A phenylalanine in a surface loop is the landmark of this site, with a leucine beside it and a beta sheet nearby. The target is a Flavobacterium secretion system C-terminal sorting domain-containing protein, and the binder is a nanobody.

Target sequence: MKNFYATLLLLLITCSFSLAQTKISFHKKGDNTAPADSDPLNLKYYPNPVKDVFYISFDKEITTIAVINFLGQTVIEKSIHSVQGSVDMSALAPGVYFIKVTTPSLSKTLKIIKE

Starting nanobody: QVQLQESGGGLVQAGGSLRLSCAASGSLSDNSTMGWYRQAPGKEREFVAGIPRLGFAQYADSVKGRFTISRDNAKNTVYLQMNSLKPEDTAVYYCAVLQIYIDSGDDSDLRMKRYWGQGTQVTVSS

Numbering runs sequentially along each chain, without an antibody scheme. All structures and binding changes are computed, and none is confirmed by measurement.

At the start, binder Thr33 (CDR1), Pro52 (CDR2) and Ile100 (CDR3) surround that phenylalanine, target Phe70. CDR3 also covers target Phe98 and pairs with the strand running from target Ser107 to Thr109. Mutations always refer to the binder, and each mutant is built on and compared with the current lead, initially this design.

## Mutant 1

With p.Asp106Glu/p.Ser108Glu, predicted affinity increases. In CDR3, Asp106 only grazes the target, whereas Glu106 makes a backbone hydrogen bond to target Lys108. Glu108 gives up serine's side-chain bond to target Thr109, but preserves the strand pairing and packs against Lys108. Long acidic side chains plausibly suit this lysine, though the pose also shifts. Both mutations carry forward.

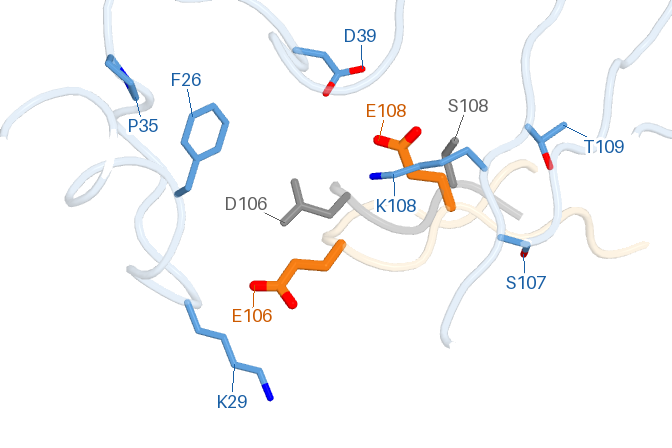
Close-up of p.Asp106Glu/p.Ser108Glu near target Ser107, Lys108 and Thr109, with old side chains gray, new ones orange and target residues blue. The close-ups each come from a single predicted structure, whose polar contacts are dashed; the text follows the consensus of the predictions, so the two can differ.

## Mutant 2

Modelled with the target, p.Pro52Ala/p.Leu110Val seems a weaker binder. Ala52 still touches target Phe70. In CDR3, Val110 retains target Phe98 and Thr109 but loses Ile68 and a backbone hydrogen bond. The pose moves: binder Met112 gains Phe98, while binder Asn31 and Ile102 lose it. Smaller side chains may loosen the hydrophobic packing. The lead stands.

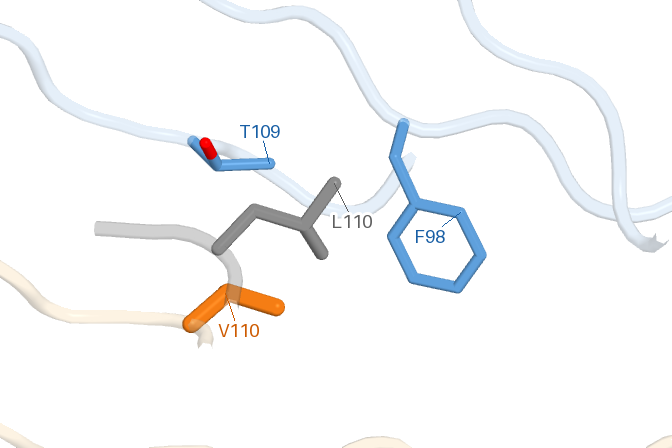
Overlay of p.Leu110Val beside target Phe98 and Thr109.

## Mutant 3

In p.Thr33Val/p.Asp109Thr, predicted recognition is far poorer, and no reliable pose emerges. Valine lacks the hydroxyl through which Thr33 bonds to the backbone of target Phe70. In CDR3, threonine cannot reproduce Asp109's salt bridge to target Lys100. Either loss could matter, and both mutations are dropped.

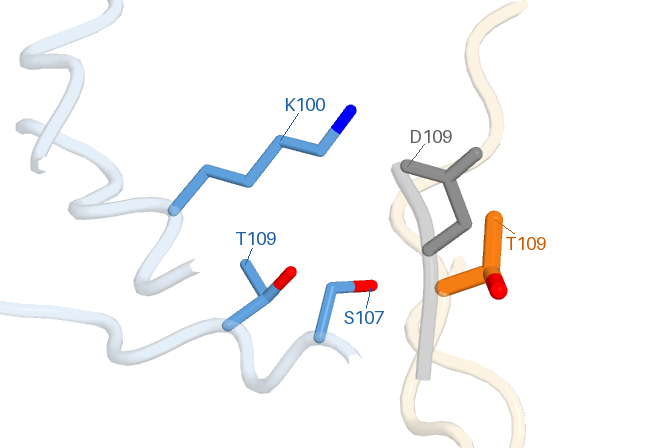
The p.Asp109Thr site with target Lys100, Ser107 and Thr109.

## Mutant 4

The pair p.Ile51Tyr/p.Gly105Tyr is a large predicted loss for binding. Ile51 (CDR2) and Gly105 (CDR3) scarcely meet the target, and neither tyrosine gains a firm contact. The pose shifts, and binder residues 106 to 108 lose hydrogen bonds to the target strand. Replacing a flexible glycine may distort the loop just before it pairs. The lead is unchanged.

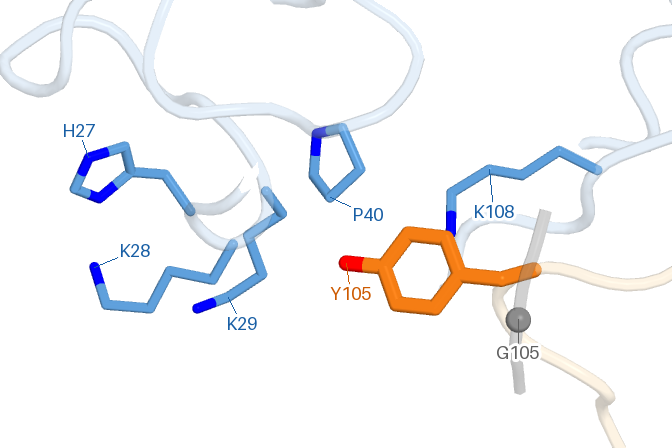
Close-up of p.Gly105Tyr with target Lys29 and Lys108.

## Mutant 5

The computed effect of p.Ile102Leu/p.Asp107Tyr is unfavorable. In CDR3, Leu102 keeps target Thr109 but leaves Phe98. Tyr107 still rests on target Leu106, without aspartate's hydrogen bonds to Ser107, and binder Glu106 and Glu108 also lose bonds. A compact hydrogen-bond acceptor at 107 may help anchor the loop. Neither mutation is kept.

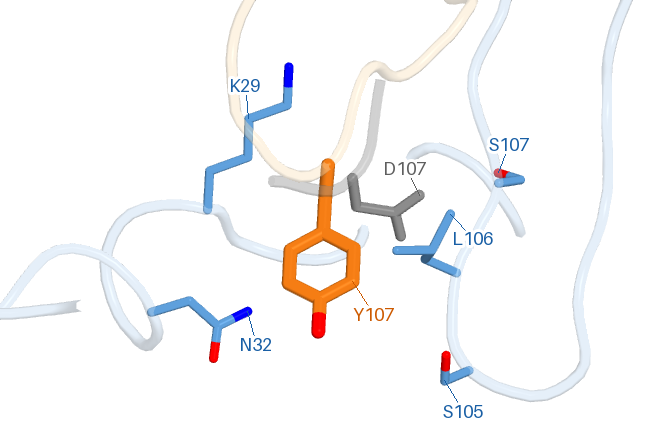
Overlay of p.Asp107Tyr beside target Leu106 and Ser107.

## Mutant 6

Predicted affinity rises with p.Leu110Ile/p.Met112Phe. Ile110 preserves leucine's contacts with target Ile68, Phe98 and Thr109. Further along CDR3, Met112 packs only on target Gly72, while Phe112 also reaches Ile68. A flat ring probably covers this nonpolar patch better, even though binder Asp109 loses its bond to target Ser107. This becomes the current lead.

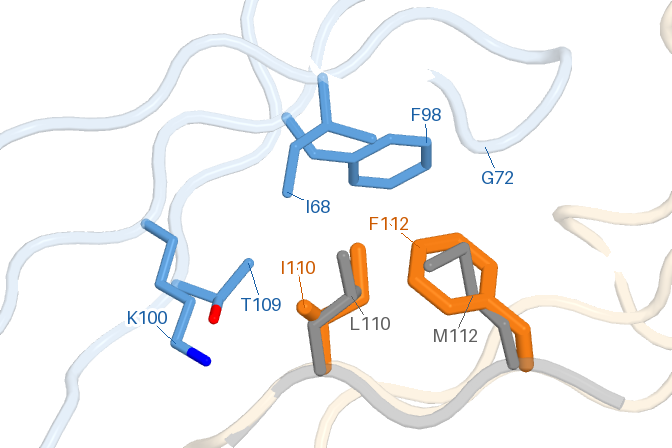
Close-up of p.Leu110Ile/p.Met112Phe with target Ile68, Gly72, Phe98 and Thr109.

## Mutant 7

In the modelled complex, p.Glu106Arg/p.Ile110Met appears a much weaker binder. Arg106 abandons the backbone bond to target Lys108 and lies against target Lys29. Met110 keeps its packing partners but loses the backbone bond to target Thr109. As the pose shifts, binder Phe112 leaves target Ile68. A positive charge among lysines is one plausible cause. The lead stands.

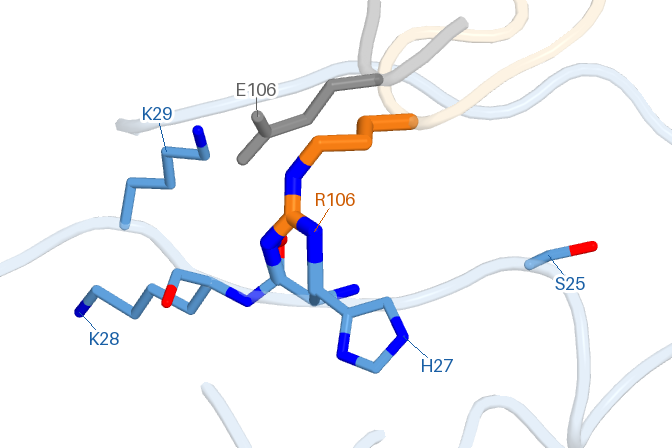
Overlay of p.Glu106Arg near target His27, Lys28 and Lys29.

## Mutant 8

Recognition is predicted to be better in p.Pro52Ser/p.Lys113Tyr. Ser52 packs on target Phe70 as proline does, and CDR3 position 113 has no lasting contact before or after. The gain appears at binder Phe56, which adds target Phe70, Gly95 and Val96, while binder Ile110 loses target Ile68 and a backbone bond. Serine may let CDR2 settle closer, though its contribution is not isolated. Both mutations join the lead.

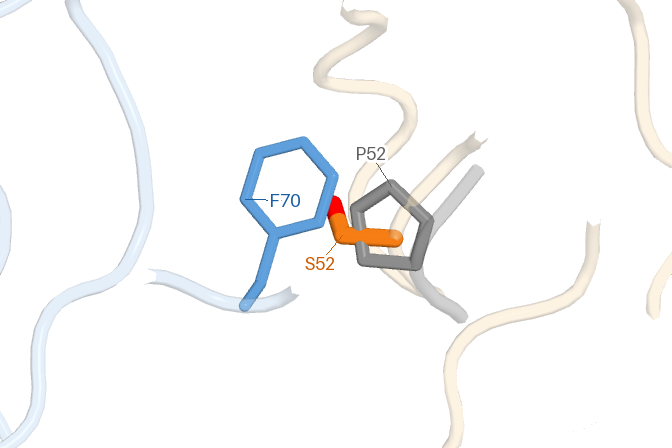
Close-up of p.Pro52Ser beside target Phe70.

## Mutant 9

For p.Ile100Phe/p.Ile110Val, the prediction is a large loss. Phe100 adds target Gly72 to isoleucine's partners, Phe70 and Phe98, and Val110 keeps its packing. Yet the pose moves, separating binder Glu106 from target Lys108 and binder Asp107 from target Leu106. The ring may be too bulky between two target phenylalanines. The pair is discarded.

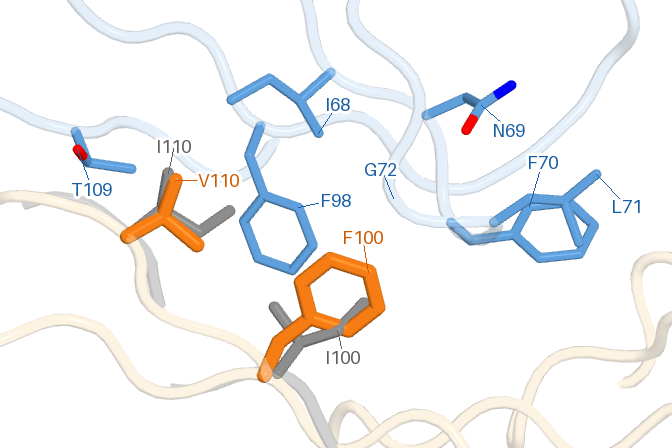
Overlay of p.Ile100Phe/p.Ile110Val with target Phe70, Gly72, Phe98 and Thr109.

## Mutant 10

The modelled effect of p.Ser52Val/p.Leu98Gly is strongly unfavorable. Val52 still meets target Phe70, but glycine removes the CDR3 side chain that covers target Leu71. In the shifted pose, binder Phe56 loses target Phe70 and Val96, and binder Gln58 loses Leu71. New contacts elsewhere apparently cannot compensate for this thinner packing around the target loop. The lead stays.

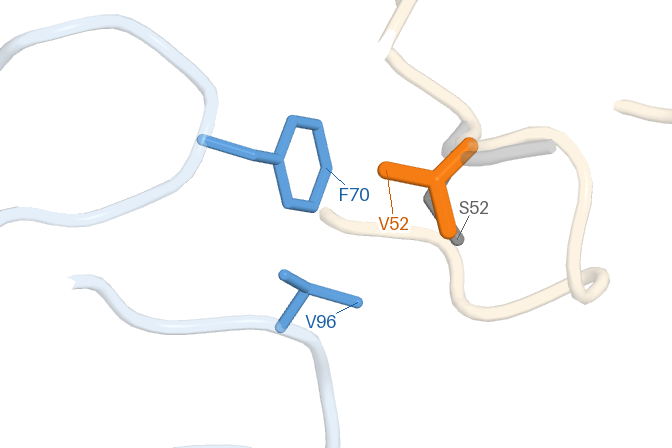
Overlay of p.Ser52Val with target Phe70 and Val96.

## Mutant 11

With p.Asp109Ser/p.Arg114Tyr, predicted affinity is roughly maintained, in a shifted pose. Ser109 forfeits the salt bridge to target Lys100 and the bond to target Ser107. Late in CDR3, Tyr114 bonds to the backbone of target Leu71, which arginine now only brushes. The changes may cancel, or both may matter little. The salt bridge thus looks dispensable, casting suspicion on p.Thr33Val in mutant 3. The lead is retained.

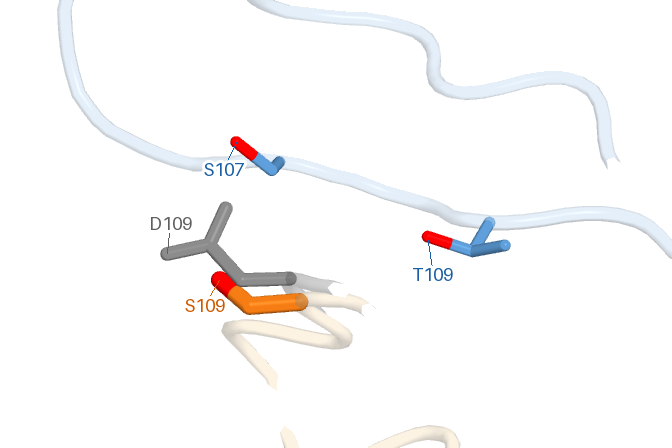
Overlay of p.Asp109Ser near target Ser107 and Thr109.

## Mutant 12

As modelled, p.Ala57Phe/p.Ile100Trp seems to bind far more weakly. CDR2 position 57 remains marginal to target Phe70. Trp100 keeps target Phe98 but loses Phe70, and the shifted pose pulls binder Asn31 and Ile102 off Phe98. As in mutant 9, an aromatic side chain at 100 may crowd the interface. Both mutations are dropped.

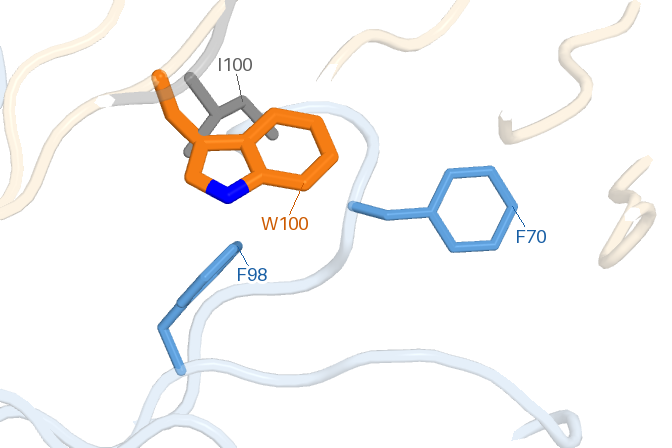
Overlay of p.Ile100Trp with target Phe70 and Phe98.

## Mutant 13

Predicted recognition is poorer in p.Asn31Leu/p.Glu108Asp. Asp108 preserves glutamate's contacts, including a salt bridge to target Lys108 present in the current lead. In CDR1, Leu31 packs on target Phe98 but cannot make asparagine's hydrogen bond to target Lys111, the likelier cost. The pose also shifts, taking binder Ile100 off target Phe70. The lead holds.

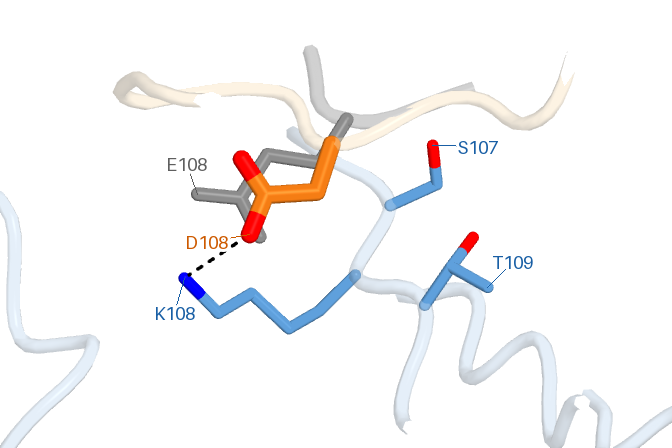
Overlay of p.Glu108Asp with target Ser107, Lys108 and Thr109.

## Mutant 14

The combination p.Ile100Gln/p.Asp107Pro is a large computed loss, with no trustworthy pose. Glutamine puts a polar amide where isoleucine bridges target Phe70 and Phe98. Proline removes the carboxylate that bonds to target Ser107 and constrains the backbone. Either could disrupt binding, and neither is kept.

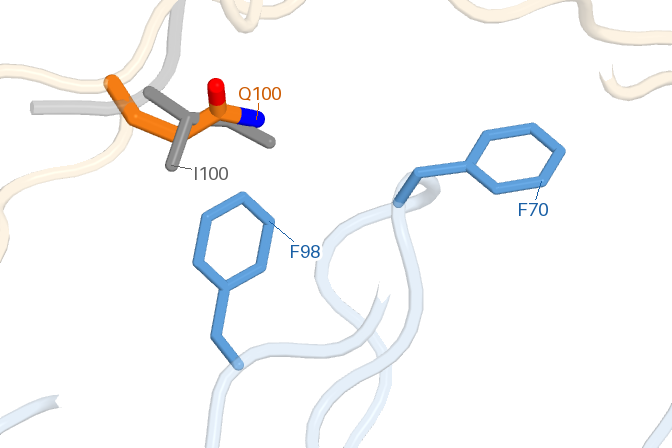
The p.Ile100Gln variant laid onto the lead's pose, with target Phe70 and Phe98.

## Mutant 15

The predicted effect of p.Ile51Val/p.Ile110Ser is unfavorable. Position 51 stays peripheral. Ser110 gains a hydrogen bond to target Thr109 but leaves Phe98, which binder Phe112 picks up. The pose shifts, and binder Ile100, Glu106 and Asp107 lose contacts. A small polar group seems a poor substitute for hydrophobic cover here. The lead is unchanged.

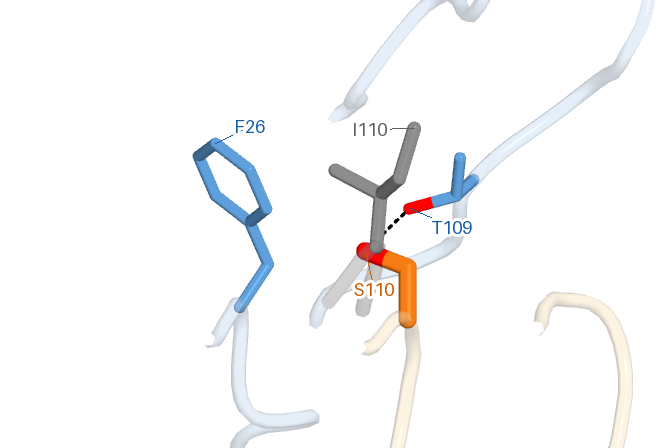
Overlay of p.Ile110Ser with target Phe26 and Thr109.

## What the target favors

The best design is mutant 8, carrying p.Pro52Ser/p.Asp106Glu/p.Ser108Glu/p.Leu110Ile/p.Met112Phe/p.Lys113Tyr. It is predicted to bind far better than the start, with a confidently modelled interface.

Final nanobody: QVQLQESGGGLVQAGGSLRLSCAASGSLSDNSTMGWYRQAPGKEREFVAGISRLGFAQYADSVKGRFTISRDNAKNTVYLQMNSLKPEDTAVYYCAVLQIYIDSGEDEDIRFYRYWGQGTQVTVSS

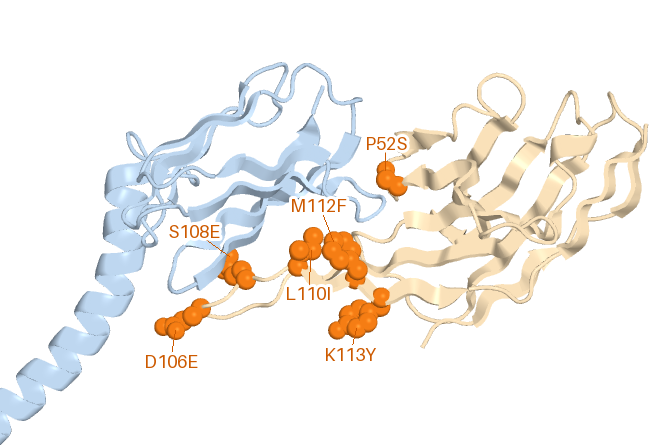
The whole final complex, with the target pale blue, the binder pale orange and side chains differing from the start as orange spheres.

Because mutations come in pairs, individual preferences remain inferences. The predictions favor close nonpolar packing, with binder Ile100 between target Phe70 and Phe98, and binder Ile102 and Ile110 over Phe98 and Thr109. They favor binder Leu98 on target Leu71, and aromatic rings at binder 56 and 112, against target Val96 and Ile68 respectively.

Around this core, they favor hydrogen-bonding side chains at binder 31 and 33, serine at 52, and an acidic stretch at 106 to 108 that pairs with the target strand around Lys108. Positions 109 and 114 appear more tolerant. They disfavor aromatic or polar replacements at binder 100, smaller side chains at 98 and 110, positive charge at 106, and changes at 105 or 107 that disturb the strand pairing.